The binder, a nanobody, covers a surface made mostly of β-strands, with loops at its edges, on a DUF3592 domain-containing protein from Bifidobacterium.

The target's sequence is: MFGASRRRTAACWGTIVRNGRLGGSGTISVTVEFQVNGVVFRFEEPLHMKSSAIKIGPIPVGQRWTPVMEHTDVGDAVVVCFDPANPRNAAMRDNVGGITVE

The starting nanobody is: QVQLVESGGGLVQAGGSLRLSCAASGSVSSIAYMGWYRQAPGKQRDFLAVISSKGNTDYADSVKGRFTISRDNAKNTAYLQMNSLKVEDTAVYYCAAQLSSYNPRRYWGQGTQVTVSS

Backbone model:
């Protein structure tokens, strides 16, 4: 059942305030701050990653892993989706697809 | 401190266009982010668009392709170009500013009414 994400019907911009590691293997993560009605909320979310081939001409020679999101540096704005009845239930809109790396 | 004043709201026919402006004044040397929200009666305030001082932008899915945010850093002014307006775009439009990437505080304008008639 996918209830938590379904209830995130509101959006705002938030700001990445810290890079970090989350999970057992130190998965790359960010901490995001946002504000609802004057109240600051904060969450940490592991970055979803995508892979692409590294090629020399037509020949793949390796894999490159990068975040699915384009802007993930400290200070960058991100769109935050949140449950207006419970803003602690929040996530970055564009951190979807790919995989989280352990 | 910072004061934000919106202008450019009004009555427009569906399919039409409007351009909103938001001028920031007061003790400002730079503004990290400026953005736009809207609120229809009885509804929650909706995020529309945000722009950084470097010109990076992001939009709510509902307005992407129809609305364009821009800013003039020298004037501390943000703009919202609204095209292909629909009746459901009727709302009070609010400008917001964040002075520093490291401080989540938002400054808000008073709002300007946009009414789209069919």
């Amino acid at each position: 059942m996918f209830g938590a994400s379904r209830r995130r019907t509101a959006a705002c911009w938030g700001t990445i305030v810290r890079n970090g590691r989350l999970g057992g293997s130190g998965t790359i993560s960010v901490t995001v701050e946002f504000q609802v009605n004057g109240v600051v909320f904060r969450f940490e979310e592991p970055l979803h990653m995508k892979s692409s081939a590294i090629k020399i001409g037509p020949i793949p020679v390796g894999q490159r892993w990068t975040p699915v999101m384009e802007h993930t540096d400290v200070g960058d704005a991100v769109v935050v989706c949140f449950d207006p009845a419970n803003p602690r239930n929040a996530a970055m809109r564009d951190n979807v697809g790919g995989i989280t790396v352990e | 401190q910072v004061q934000l004043v919106e202008s450019g709201g009004g009555l427009v026919q569906a399919g039409g266009s409007l351009r909103l402006s938001c001028a920031a004044s007061g003790s400002v040397s730079s503004i990290a982010y400026m953005g736009w929200y809207r609120q229809a009666p009885g509804k929650q305030r909706d995020f529309l668009a945000v722009i950084s001082s470097k010109g990076n932008t992001d939009y709510a899915d509902s307005v992407k392709g129809r609305f364009t945010i821009s800013r003039d850093n020298a004037k501390n002014t943000a703009y919202l170009q609204m095209n292909s307006l629909k009746v459901e775009d009727t709302a009070v439009y609010y400008c917001a500013a964040q002075l520093s990437s490291y401080n989540p505080r938002r400054y808000w304008g008073q709002g300007t009414q946009v009414t789209v008639s069919s």

Structures and outcomes alike come from computational prediction, and none has been measured. Residues are numbered sequentially along each chain, without an antibody numbering scheme.

At the start, target W13 is surrounded by nanobody Y33, Y37, F47, V50, A96, Q98 and R106. CDR2 lies along target V79 and R93, while CDR3 reaches target Q35, V40, V74 and G75. Each round edits the best design so far, called the parent.

What does D58N, in CDR2, do to complex formation? It is predicted to favour it. Nanobody D58 forms a salt bridge with target R93 but also sits near the like charge of target D94. Asparagine gives up both, keeps the packing on target V79 and hydrogen bonds to the backbone of target A77. Relief from repulsion, with the new bond, plausibly outweighs the lost bridge. This variant becomes the parent.

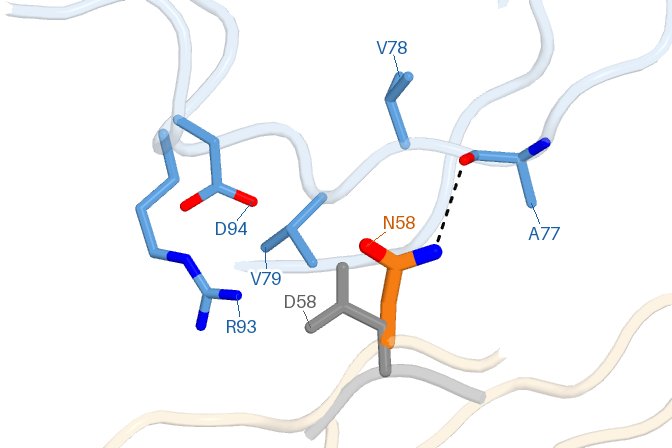
D58N beside target A77, V79, R93 and D94, with the old side chain gray, the new one orange and target residues blue. These views use one predicted model apiece and draw its polar contacts as dashes; the text counts only contacts that most of the models share.

Does binding survive G35E, in CDR1, intact? No, it is predicted to weaken greatly, and no reliable bound arrangement emerges. Nanobody G35 only grazes target W13. Glycine has no side chain, so glutamate probably forces both bulk and a poorly solvated charge into the space beside the ring. The edit is dropped.

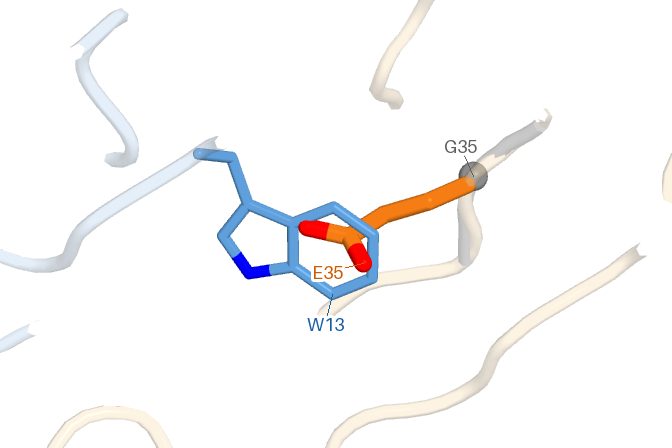
G35E near target W13, overlaid on the parent's pose.

Is N58Y with R106D, in CDR2 and CDR3, a gain, a loss or a wash? A large predicted loss, with no dependable model of the complex. In the parent, N58 bonds to the backbone of target A77, and R106 lies on target W13 and bonds to its backbone. Tyrosine adds bulk, while aspartate shortens the side chain and reverses its charge. Either could be responsible, and neither is kept.

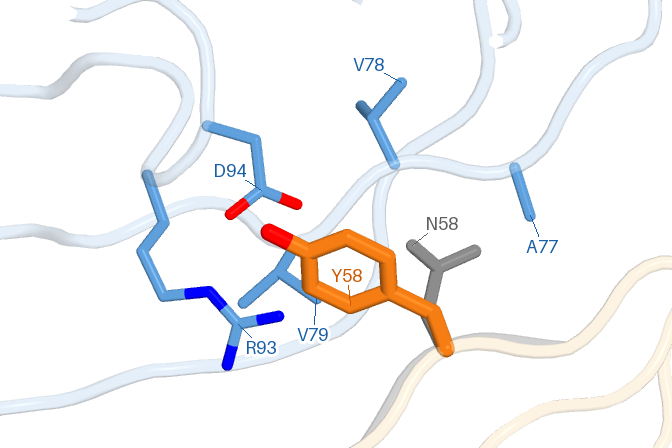
N58Y amid target A77, V79, R93 and D94, overlaid on the parent's pose.

What does R106K mean for target engagement? Probably no change, the prediction says. Like arginine, lysine packs against target W13 and hydrogen bonds to its backbone. A backbone bond to target Q35 shifts from nanobody P104 to K106. Another long, positive side chain apparently does the same job, and the parent stays.

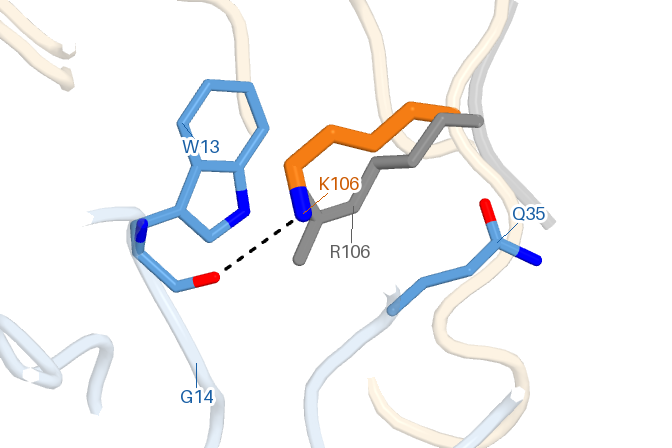
R106K alongside target W13, G14 and Q35.

Do Y33F and N58L, in CDR1 and CDR2, leave the target bound more firmly than the parent does? Yes, more firmly in the prediction. Phenylalanine keeps the ring's packing on target W13, T15 and A77 but loses the hydrogen bond to the backbone of target G75. Leucine trades the bond to target A77 for packing along A77, V78 and V79. Nanobody Q98, S101 and Y102 also pick up contacts.

Nonpolar side chains seem to suit this patch of alanine and valines, although the credit cannot be divided between the edits. Both pass into the new parent.

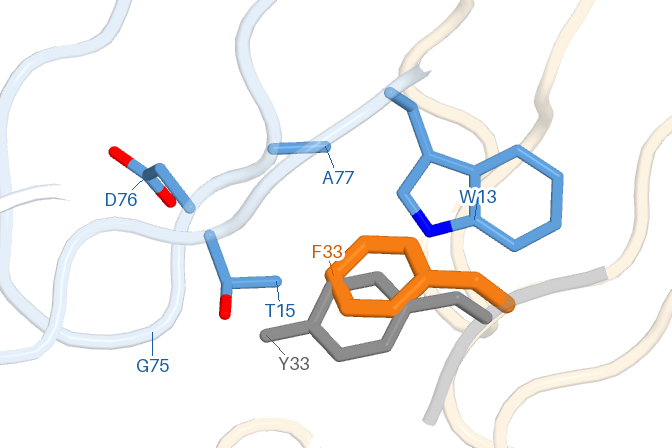
Y33F against target W13, T15, G75 and A77.

How does Y59H, in CDR2, affect complex formation? It is predicted to leave it essentially unaffected. Nanobody residue 59 hydrogen bonds to target R93 through its backbone, which histidine supplies just as tyrosine does. That likely explains the tolerance, and the parent keeps Y59.

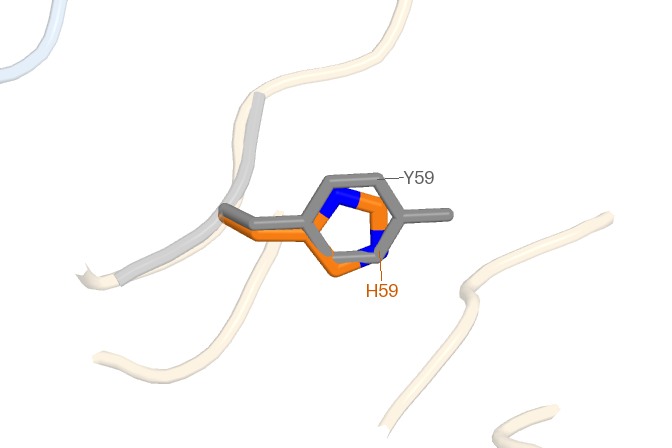
Y59H, with no target residue close enough to be drawn.

Does binding come through L58W and P104Y, in CDR2 and CDR3, intact? No, it is predicted to be much weaker. Tryptophan leaves target V78 but reaches H71 and bonds to the backbone of A77. Tyrosine leaves target V40, which proline touched, and spreads to T15 and V17. Meanwhile nanobody F33 loses its packing on target T15, and Q98 its packing on W13. The larger rings may buy their new contacts by unsettling the central fit. Both are discarded.

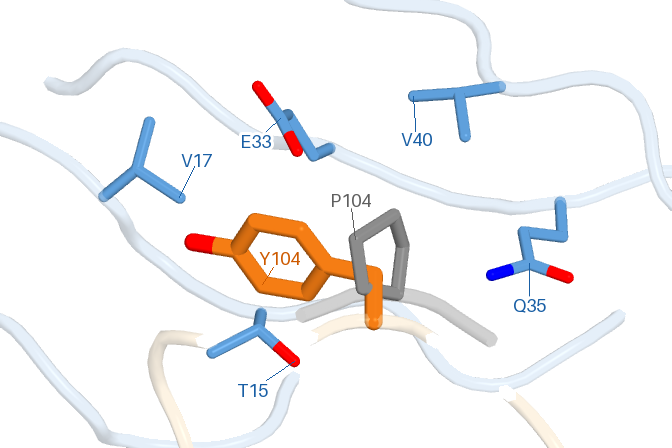
P104Y among target T15, V17, E33, Q35 and V40.

Gain, loss or wash for Q98W with P104Y, both in CDR3? A heavy predicted loss, with no trustworthy placement on the target. The parent's Q98 both hydrogen bonds to and packs on target W13, while P104 rests on target E33 and V40. Two large rings could crowd these sites, and removing proline could loosen the loop. The parent stands.

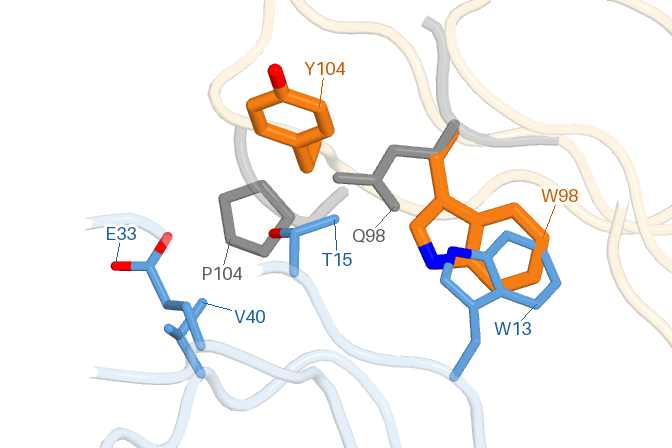
Q98W and P104Y near target W13, T15, E33 and V40, overlaid on the parent's pose.

What follows for engagement from Q98F with P104R? Probably far weaker engagement, as the prediction finds no convincing complex. Phenylalanine cannot make glutamine's hydrogen bond to target W13. Arginine could in principle pair with target E33, but it lacks proline's compact, rigid shape. The pairing hides which edit matters more, and both are set aside.

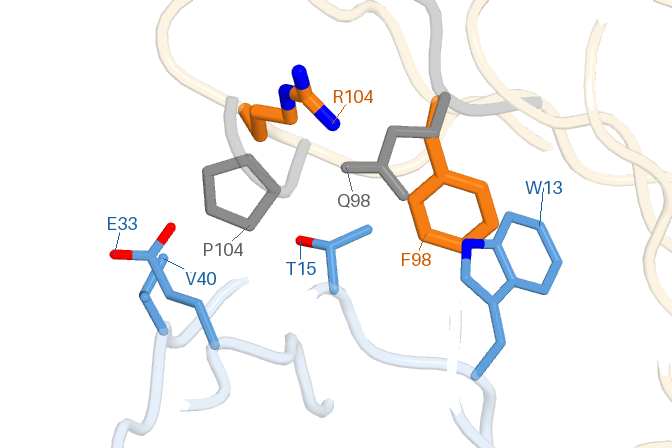
Q98F and P104R near target W13, T15, E33 and V40, overlaid on the parent's pose.

Is the target held more firmly with N56S, in CDR2? No, about as firmly in the model. Nanobody N56 packs on target H71, whereas the shorter serine only brushes it. This contact seems to contribute little, and the parent is unchanged.

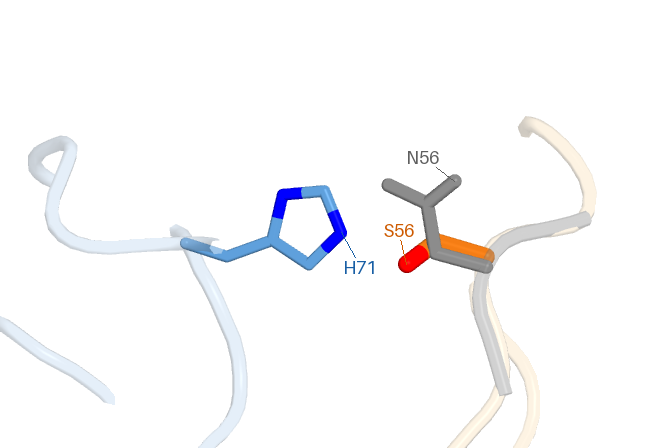
N56S next to target H71.

How does complex formation respond to N56E? It is predicted to be strongly disfavoured, and no credible binding mode appears. Since serine is tolerated, losing asparagine's contact with target H71 is an unlikely cause. More plausibly, the longer glutamate brings a negative charge toward target D76. The parent keeps N56.

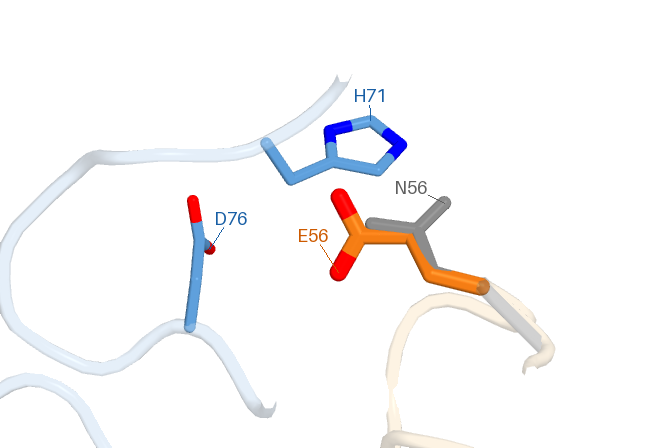
N56E near target H71 and D76, overlaid on the parent's pose.

Does binding survive Y59F and R105K, in CDR2 and CDR3? Yes, it is predicted to stay intact, with no real gain. F59 preserves the backbone bond to target R93, and K105 skims target Q35 as arginine did. Neither side chain appears to do much at the interface, and neither edit is adopted.

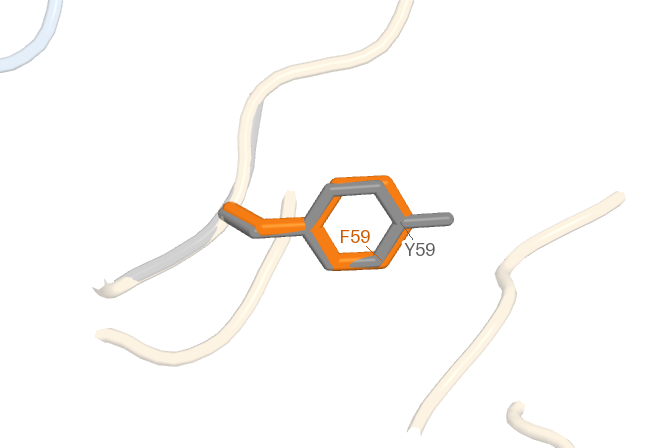
Y59F, shown without target residues because none lies close enough.

Do R105N and R106Q add up to a gain, a loss or a wash? A predicted wash. Nanobody residue 105 still hardly meets target Q35. Q106 keeps the packing on target W13 but loses arginine's hydrogen bonds to W13 and Q35. The contacts of nanobody Q98 with target W13 and P104 with target E33 also thin out. Both positive charges seem dispensable, and the parent remains.

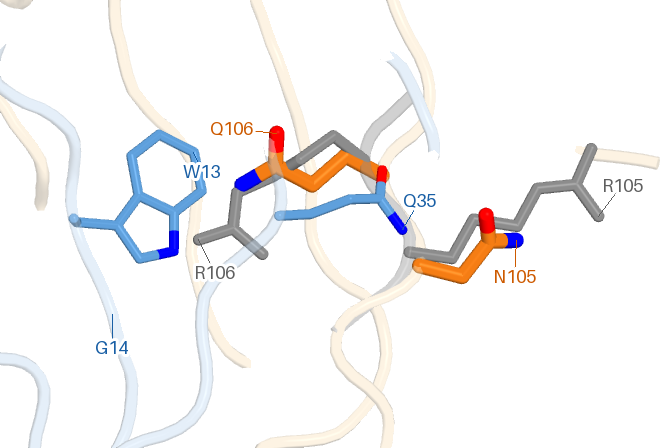
R105N and R106Q beside target W13, G14 and Q35.

What is the consequence of R106Q alone for engagement? Probably none, by the prediction. Glutamine again lies on target W13 without bonding to its backbone, though this time the nanobody's backbone bond to target Q35 persists. With the lysine result, this suggests that a side chain long enough to cover the ring is sufficient. R106 stays.

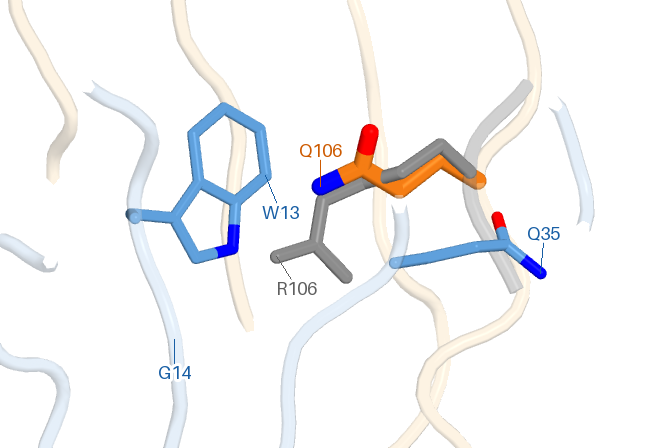
R106Q by target W13, G14 and Q35.

Does Y102A, in CDR3, give a firmer hold than the parent has? No, the modelled hold is much the same. Nanobody Y102 packs on target V74, while alanine loses that contact and only just reaches target E33. Removing a whole ring at no evident cost suggests that this loop contact is peripheral. The edit is not carried forward.

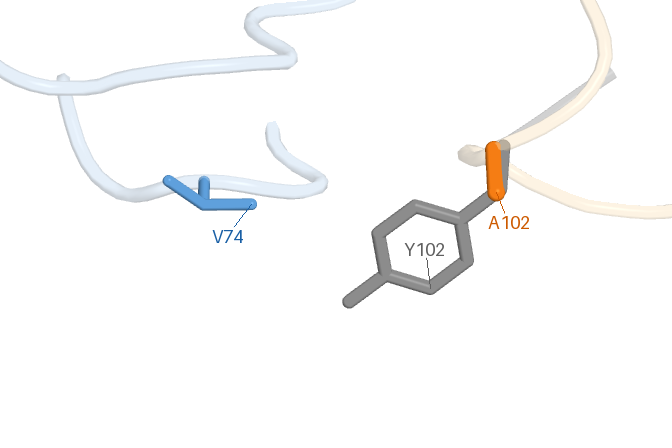
Y102A with target V74.

What do V50M and P104N, in CDR2 and CDR3, do to complex formation? They are predicted to disfavour it strongly. Methionine keeps valine's contact with target W13 and extends to A77. Asparagine gives up proline's packing on target E33 and V40, making a backbone bond to Q35 instead. Nanobody F47 loses contact with target V79, and Q98 no longer packs on W13. Crowding at 50 or a looser CDR3 could each explain this, and the pair is dropped.

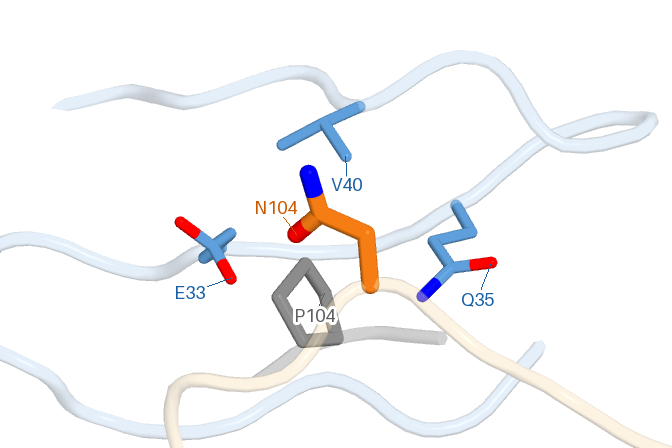
P104N near target E33, Q35 and V40.

Is binding left intact by V50Y? No, it is predicted to weaken sharply. Tyrosine still touches target W13 and adds A77, while nanobody Q98 loses its packing on W13. Tolerated variants lose that packing too, so the contacts alone do not explain the drop. The likeliest inference is that the space beside W13 fits valine and little more. The parent keeps V50.

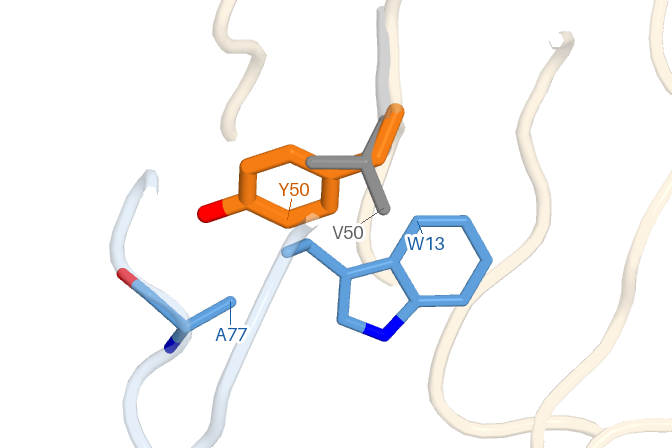
V50Y against target W13 and A77.

Is V50L with S101G, in CDR2 and CDR3, a gain, a loss or a wash? A large predicted loss, with no well-defined complex. Leucine enlarges the residue facing target W13, echoing the other edits at 50. But the parent's S101 packs on target G75 and bonds through its backbone to T15, and glycine may leave that stretch too flexible. The cause stays open, and neither edit is kept.

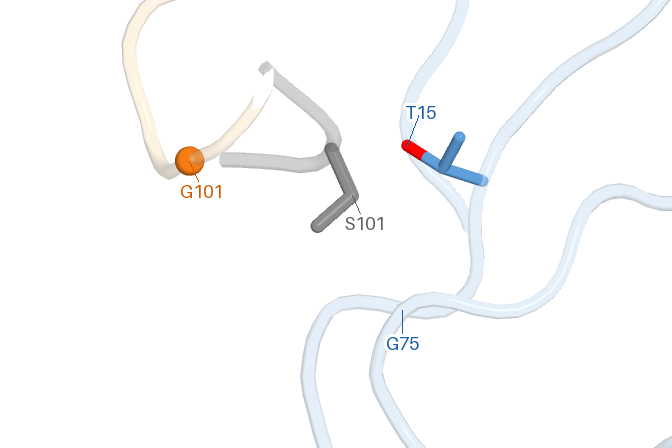
S101G near target T15 and G75, overlaid on the parent's pose.

What do A96V and R106S, both in CDR3, mean for engagement? Probably much weaker engagement, according to the prediction. Valine touches target W13 as alanine did, but with more bulk. Serine loses arginine's packing and hydrogen bond at W13, and merely grazes target Q35. The ring may be crowded on one side, uncovered on another, or both. The parent is retained.

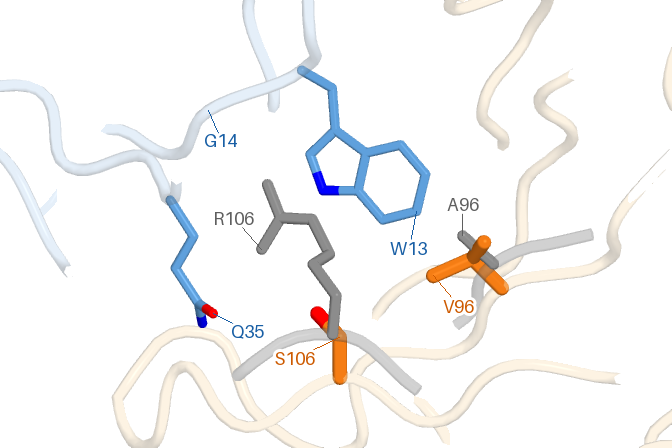
A96V and R106S around target W13, G14 and Q35.

The best design overall comes from round 5. It differs from the start by Y33F and D58L, the latter reached through asparagine, and is predicted to bind far better, with a confidently modelled interface.

Its sequence is: QVQLVESGGGLVQAGGSLRLSCAASGSVSSIAFMGWYRQAPGKQRDFLAVISSKGNTLYADSVKGRFTISRDNAKNTAYLQMNSLKVEDTAVYYCAAQLSSYNPRRYWGQGTQVTVSS

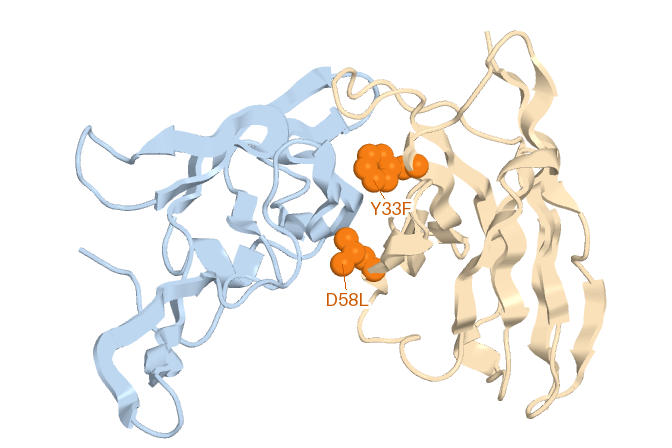
The whole final complex, with the target pale blue, the nanobody pale orange and the side chains that differ from the start as orange spheres.

The predictions favour, above all, a close fit around target W13. Aromatic nanobody residues F33, Y37 and F47 enclose it, together with small G35, V50 and A96 and the hydrogen-bonding Q98. Position 106 appears to need length more than charge, since arginine, lysine and glutamine all serve. Along target A77 to V79, the favoured residue at nanobody position 58 is uncharged and medium-sized, with leucine in the best design. At target R93, nanobody D61 supplies a salt bridge and residue 59 a backbone bond.

The side chains at nanobody positions 59, 102 and 105 look forgiving, and 56 accepts either asparagine or serine. The predictions argue against glutamate at 35 or 56 and against enlarging V50. Q98 and P104 are best kept too, although they were only ever replaced alongside another edit. On this surface, extra contacts from bigger side chains seem to be worth less than an undisturbed fit around the target's tryptophan.